Biochemist: What surface does the binder cover on our target, the cell shape determination protein CcmA from an unclassified Euryarchaeota organism?

Target: MKPHRDDIKLINDEFIIEQKSTIYYGILSPKNLYIKRGCTINGDVICEKKVYIENDNIIHGDVLSQGSSVVCSGTRIEGCLVSGVSIKVFDNVFVEGDILADGDISIGSVTAKRIEAMGDITITGEIKTKNIKAGGRIVSK

Starting binder: MKKSKKEKKELLKRYTERKKMLFEANEEIEEIKENAIIIPGGDDEENSIYLFDKRTGEVFRIPFKQ

Predicted structure:
Amino acid sequence: MKPHRDDIKLINDEFIIEQKSTIYYGILSPKNLYIKRGCTINGDVICEKKVYIENDNIIHGDVLSQGSSVVCSGTRIEGCLVSGVSIKVFDNVFVEGDILADGDISIGSVTAKRIEAMGDITITGEIKTKNIKAGGRIVSK
Amino acid sequence: MKKSKKEKKELLKRYTERKKMLFEANEEIEEIKENAIIIPGGDDEENSIYLFDKRTGEVFRIPFKQ
Repeated sequence: MKPHRDDIKLINDEFIIEQKSTIYYGILSPKNLYIKRGCTINGDVICEKKVYIENDNIIHGDVLSQGSSVVCSGTRIEGCLVSGVSIKVFDNVFVEGDILADGDISIGSVTAKRIEAMGDITITGEIKTKNIKAGGRIVSK
Repeated sequence: MKKSKKEKKELLKRYTERKKMLFEANEEIEEIKENAIIIPGGDDEENSIYLFDKRTGEVFRIPFKQ
């Protein structure tokens, strides 16, 4: 089941995981990483730059990015979502662990154990969490 | 904005926890790259993605052409 070469493309200096792929390993991407809809990743996702996770993905691990991260609707992360910059999460996202950002967090509707930003947290949907803390403001619309 | 002594200590603790996770990821990045087995089919070292299994220690470097 190696090396998943047909499941992965390099386009415009970004790595792309093709839609509906099942990856049997964790991923380390030195470039921006774009995970198309409907994938299953059986490990951690580690990205040295920005990560963009399209709809309805299942990640059986942590998502750790040095850059910003975007997580689209229907995605499930069975670990923590951590960014060295900012995080944007759309609606109907499940994070088993924490959502942690050194910058701002913008979220629609999400479930997570803890949500913590050093910057501001902006909320536009329904949140299920045990703890929410911002170094700046928490704004709910 | 002034923060109490207790609030400053709690912020530093939470900041340290976040930094620890990213620091551990940085250490993992170096280990992954050092121990990767190169998959044949091209040799663009700068255009590689890595696949890894923490349970077995298997790591593969997959080079791509752009």

Structural biologist: It covers a largely nonpolar face built from strands and fringed with charges, plus the target's N-terminal segment. The binder's second helix lies across that face, while its first strand pairs with target Gly26 and Leu28. The structures here are models, so every effect on binding is a prediction, not a measurement.

Biochemist: What does Arg18→Ala do in that helix?

Structural biologist: It is predicted to improve binding. Arg18 lies against target Leu100, Ala101 and Met118 and forms salt bridges with Asp102 and Glu116. Alanine gives up those bridges, but binder Lys19 now reaches target Asp102, and binder Leu22 meets target Leu64. A small side chain may let the helix settle better. This becomes the parent sequence.

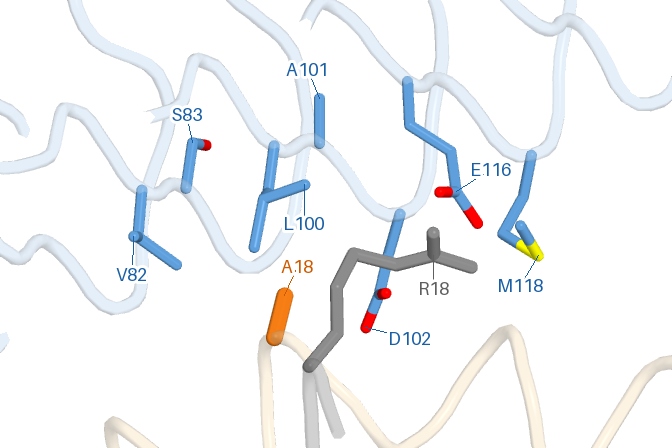
Arg18→Ala near target Leu100, Asp102 and Glu116, with the old side chain gray, the new one orange and target residues blue. These views use one predicted model apiece and draw its polar contacts as dashes; only those that persist from model to model count as bonds in the text.

Biochemist: And Ala18→Ser + Ile49→Val?

Structural biologist: The predicted effect is neutral. Ser18 hydrogen-bonds to target Asp102, while the shorter Val49, in the first strand, keeps target Ile8, Phe15 and Ser29 but loses Ile27. A gain and a loss may cancel. The parent sequence stays.

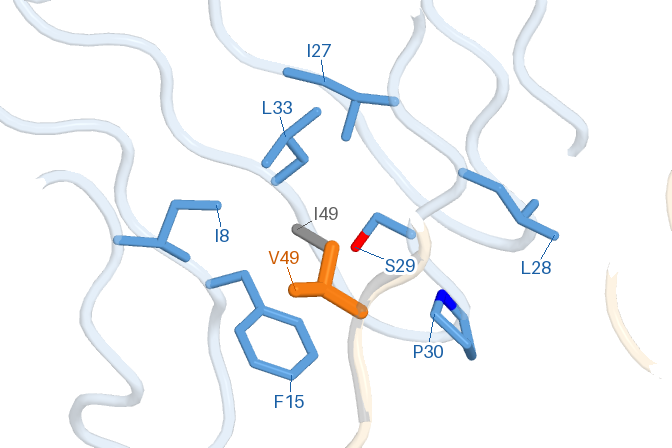
Ile49→Val with target Ile8, Phe15, Ile27 and Ser29.

Biochemist: What about Val59→Ala, in the second strand?

Structural biologist: It is favored by the calculation and carried forward. Neither side chain holds a lasting contact with the target, and the only addition, binder Glu28 approaching target Asp44, brings like charges together. The contacts don't explain this result.

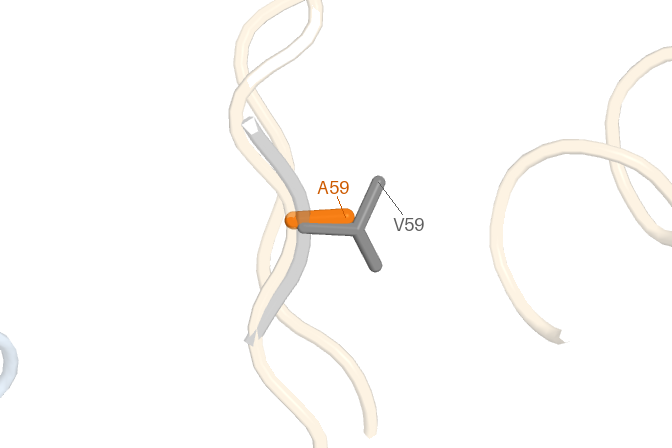
Val59→Ala, with no target residue near enough to draw.

Biochemist: How does Ile39→Glu + Phe60→Arg fare?

Structural biologist: This design is superior by the score and becomes the parent sequence. Loop position 39 trades a backbone hydrogen bond to target Arg5 for contact with Pro3. In the second strand, position 60 leaves target Pro3 and Tyr25 for Met1, which binder Glu58 also meets. Polar side chains may suit this edge of the interface, but neither mutation can be credited alone.

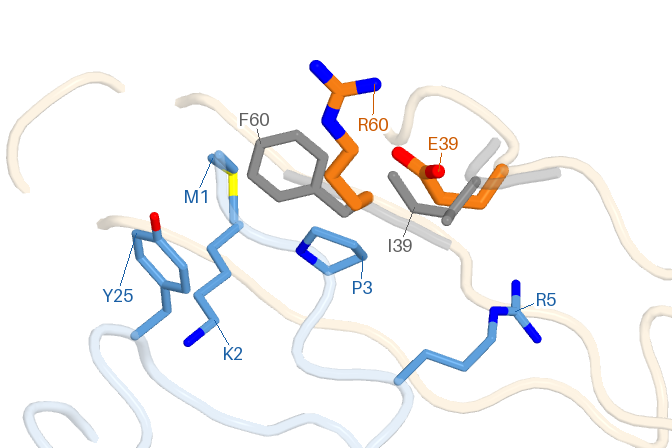
Ile39→Glu + Phe60→Arg beside target Met1, Pro3, Arg5 and Tyr25.

Biochemist: What happens with Pro40→Trp + Ser48→Tyr?

Structural biologist: The pair is strongly disfavored by the calculation. Pro40's backbone hydrogen bond to target Arg5 disappears, and tryptophan finds no stable partner. Tyr48, like the serine, only grazes target Phe15 and Pro30. Binder Thr16 also loses target Asp102 and Met118. Proline's rigidity may be what positions its loop.

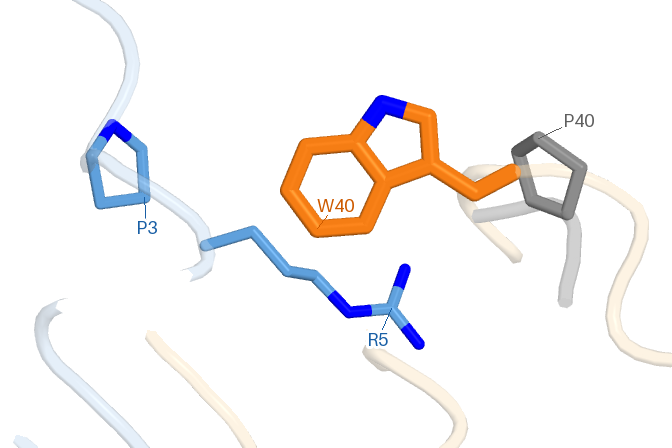
Pro40→Trp near target Pro3 and Arg5.

Biochemist: And Glu46→Ala + Phe52→Met?

Structural biologist: Together they are predicted to impair binding. Ala46, in a loop, gains a backbone hydrogen bond to target Lys31. Met52 preserves the strand pairing with target Gly26 and contacts with Ile27, Leu28 and Ile46, but loses Asp44. The Pro40 bond to target Arg5 goes too. A flat ring may fill this site better than a flexible chain, though the mutations aren't separated.

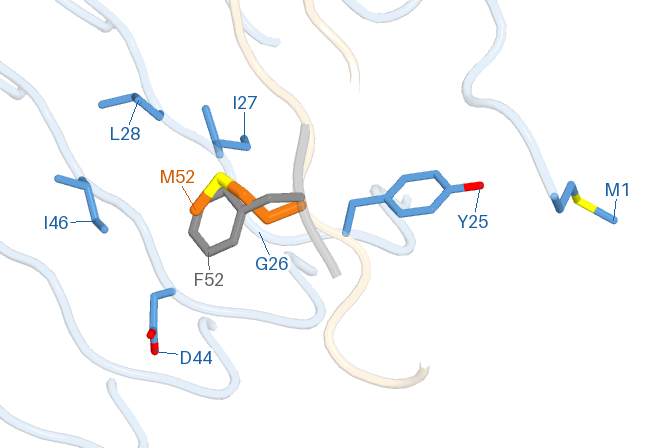
Phe52→Met among target Gly26, Ile27, Leu28, Asp44 and Ile46.

Biochemist: What does Pro40→Ala + Tyr50→Lys give?

Structural biologist: The predicted effect is strongly negative. The bond from position 40 to target Arg5 is lost again. Lys50 still pairs with the backbone of target Leu28 but no longer covers Pro30, a natural partner for an aromatic ring. Either loss could matter.

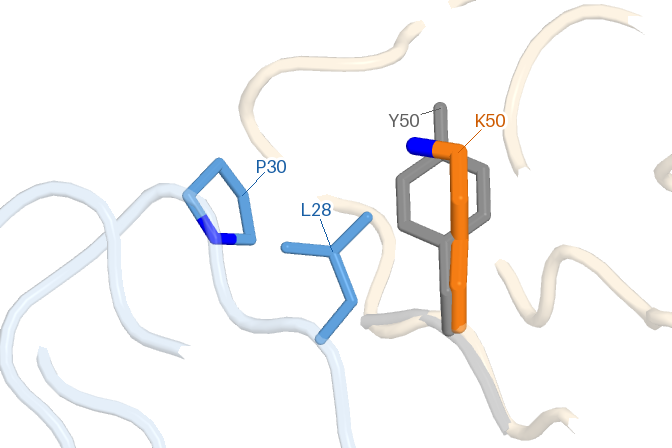
Tyr50→Lys beside target Leu28 and Pro30.

Biochemist: How about Glu17→Pro?

Structural biologist: It leaves the score essentially unchanged, so the parent sequence stands. Both residues touch target Leu100. Position 17 is at the start of the helix, where proline is often tolerated.

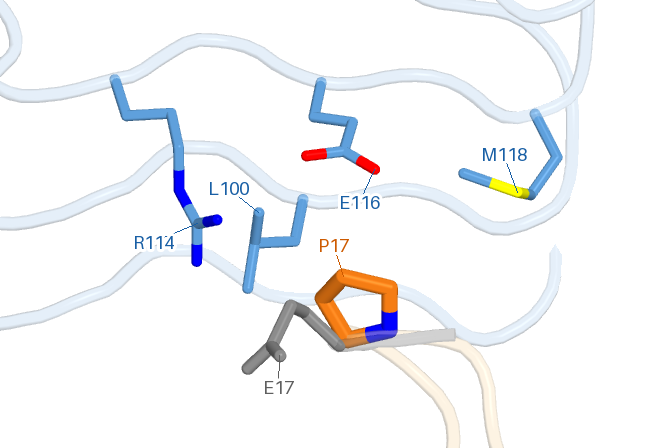
Glu17→Pro near target Leu100, Arg114 and Glu116.

Biochemist: And Ala25→Met, further along the helix?

Structural biologist: It is computed to be neutral and isn't kept. Alanine just brushes target Leu64, whereas methionine reaches Ile46, Leu64, Ser65 and Gln66. Meanwhile, binder Thr16 loses its hydrogen bond to target Asp102. There is room here, but filling it brings no net predicted benefit.

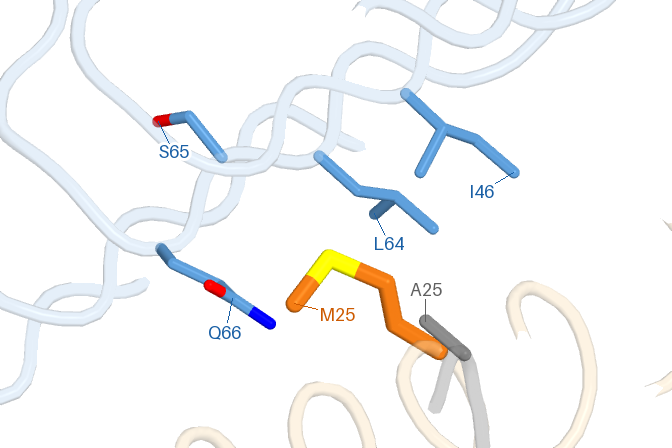
Ala25→Met with target Ile46, Leu64, Ser65 and Gln66.

Biochemist: What comes of Pro40→Ile + Gln66→Glu?

Structural biologist: That design is inferior by the score. Ile40 has only a glancing contact with target Arg5 in place of the hydrogen bond. At the binder's C-terminus, Glu66 stays against target Leu10 and hydrogen-bonds to the backbone of Asp13. Losing proline is a recurring suspect, though always alongside another mutation.

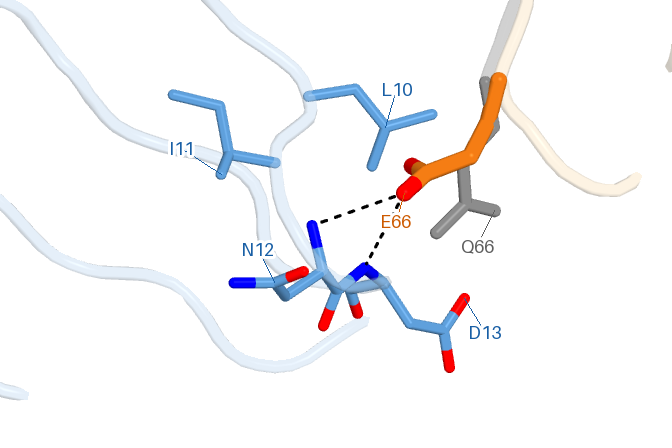
Gln66→Glu near target Leu10 and Asp13.

Biochemist: What about Ala25→Asp + Ile29→Lys?

Structural biologist: They are computed to be highly unfavorable. Ile29 normally rests against target Leu28, Ile46 and Glu48. Neither new helix residue keeps a consistent contact, and the binder shifts its position on the target. Charges are costly to bury, which probably makes them a poor match for this nonpolar patch.

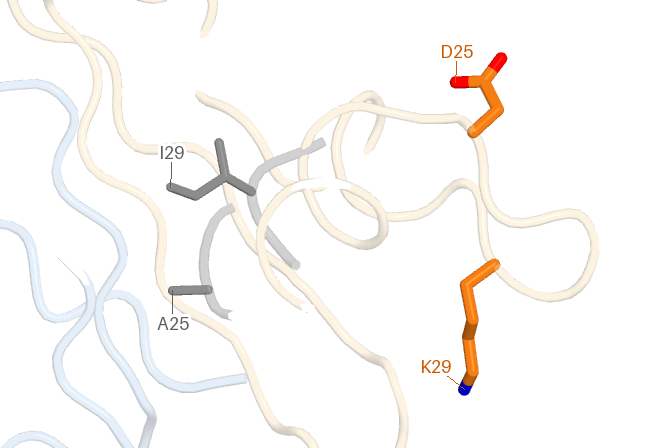
Ala25→Asp + Ile29→Lys, with the old binder overlaid on the new pose and no target residue near enough to draw.

Biochemist: And Glu46→Arg?

Structural biologist: The calculation shows no real preference, so glutamate stays. Glu46 skims target Lys31, while Arg46 makes a backbone hydrogen bond to it, as alanine does. Charge seems to matter little here.

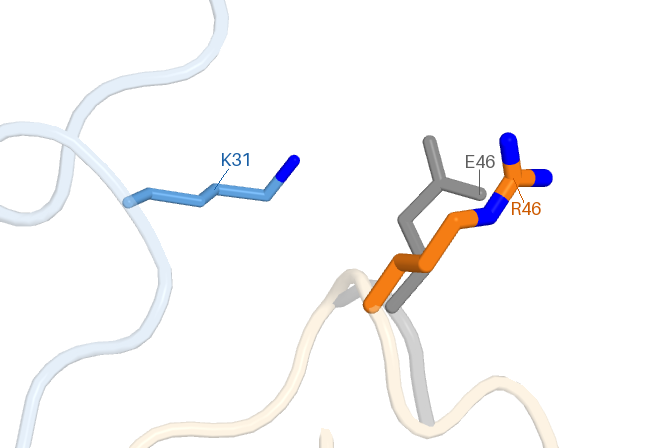
Glu46→Arg beside target Lys31.

Biochemist: How does Ala18→Val + Ala59→Val compare?

Structural biologist: It is disfavored by the calculation. Val18 exchanges target Leu100 for Asp102, and binder Thr16 and Glu17 lose their contacts nearby. A branched side chain may sit poorly in this helix. But Val59, out of touch with the target, reverses an earlier predicted gain and could account for the drop itself.

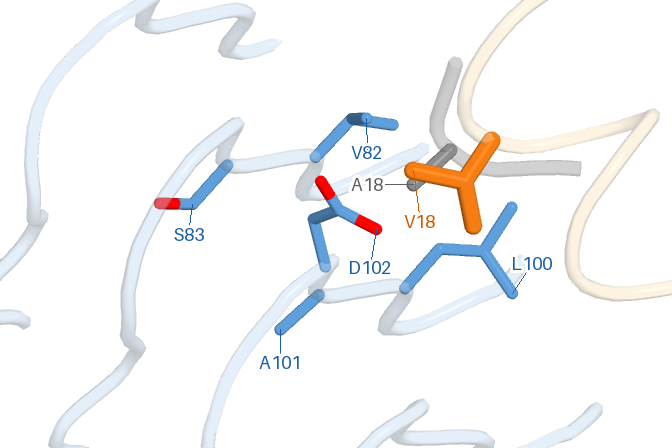
Ala18→Val near target Leu100, Ala101 and Asp102.

Biochemist: What does Glu28→Ile do?

Structural biologist: Predicted binding is about the same, and the mutation isn't adopted. Isoleucine removes the like-charge pairing between this helix position and target Asp44, but makes less contact with target Ile46. The two effects may offset each other.

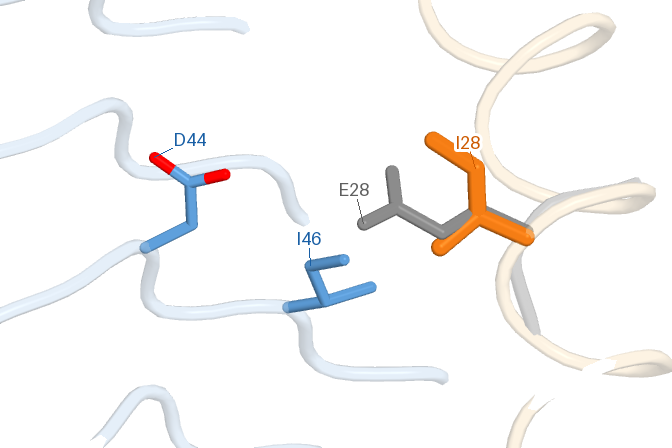
Glu28→Ile beside target Asp44 and Ile46.

Biochemist: And Glu17→Arg?

Structural biologist: The predicted effect is negligible, so the parent sequence is retained. Arginine still touches target Leu100 and adds a salt bridge to Glu116, but also approaches the positive Arg114. With both charges nearby, neither sign seems to have an advantage.

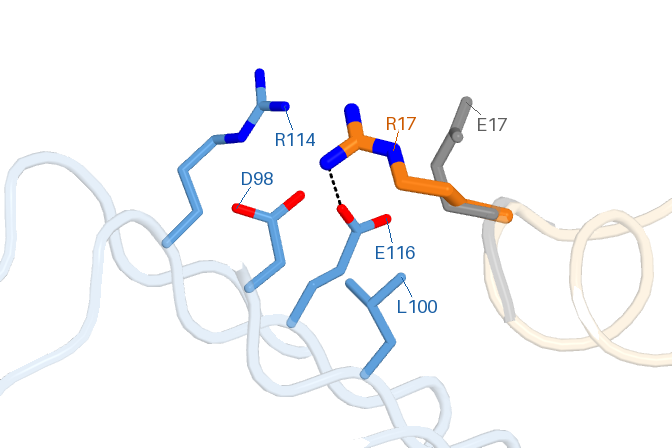
Glu17→Arg with target Leu100, Arg114 and Glu116.

Biochemist: What happens with Glu39→Gln + Ile49→Leu?

Structural biologist: They are predicted to impair binding. Gln39 leaves target Pro3 and only brushes Arg5. Leu49 keeps target Ile8, Phe15 and Ile27 but loses Ser29. Branching near the backbone, as in isoleucine and valine, generally suits strands, though the lost charge at 39 could also be responsible.

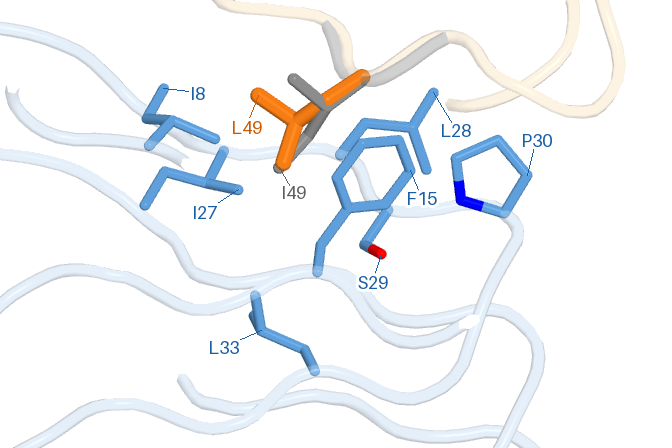
Ile49→Leu among target Ile8, Phe15, Ile27 and Ser29.

Biochemist: And Asn47→Ile + Gln66→Tyr?

Structural biologist: The predicted effect is negative. Loop residue Ile47 adds contact with target Phe15 but cannot make asparagine's side-chain hydrogen bond to Lys31. Tyr66 keeps target Asp13 and loses Leu10. Extra nonpolar surface apparently fails to repay those losses.

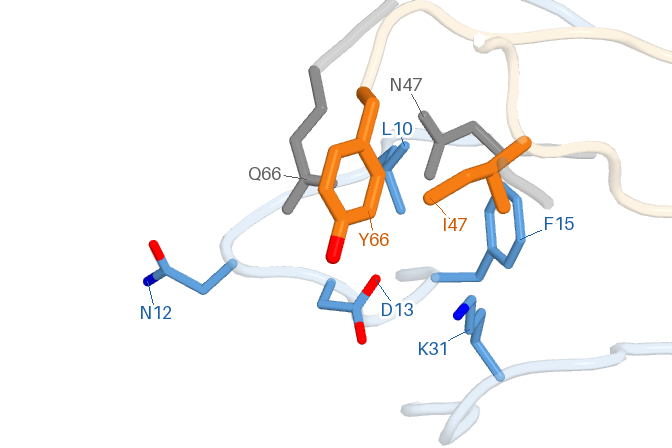
Asn47→Ile + Gln66→Tyr near target Leu10, Asp13, Phe15 and Lys31.

Biochemist: Which design is best overall?

Structural biologist: The one carrying Arg18→Ala + Ile39→Glu + Val59→Ala + Phe60→Arg. It is far superior to the start by the score, and its interface is predicted with confidence.

Final binder: MKKSKKEKKELLKRYTEAKKMLFEANEEIEEIKENAIIEPGGDDEENSIYLFDKRTGEARRIPFKQ

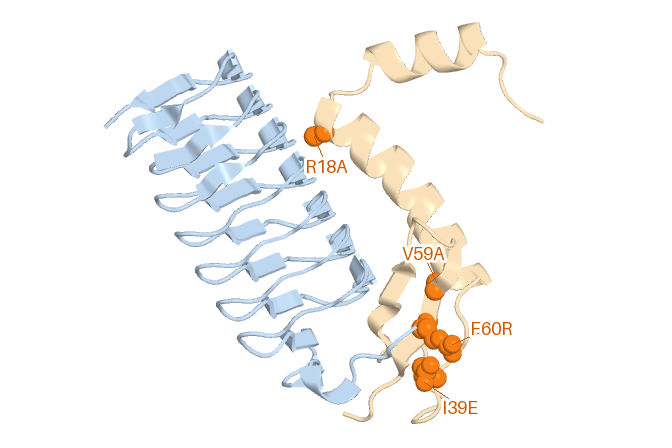
The final complex, with the target pale blue, the binder pale orange and side chains that differ from the start as orange spheres.

Biochemist: So what does this target want from a binder?

Structural biologist: The predictions favor a strand paired with target Gly26 and Leu28, carrying a branched nonpolar residue at binder position 49 and aromatic rings at 50 and 52. Along the helix, binder Met21, Leu22, Ile29 and Ile32 cover the nonpolar face from target Val82 to Leu28, while binder Phe64 covers target Ile8, Leu10 and Phe15. Alanine is preferred at binder positions 18 and 59.

At the edges, they favor binder Glu39 together with Arg60, and keeping Pro40 and Asn47 for their hydrogen bonds to target Arg5 and Lys31. Binder positions 17, 28 and 46 appear tolerant. They argue against arginine at 18, charges at 25 and 29 together, and replacing Pro40 or the strand's rings, although those last warnings all rest on paired mutations.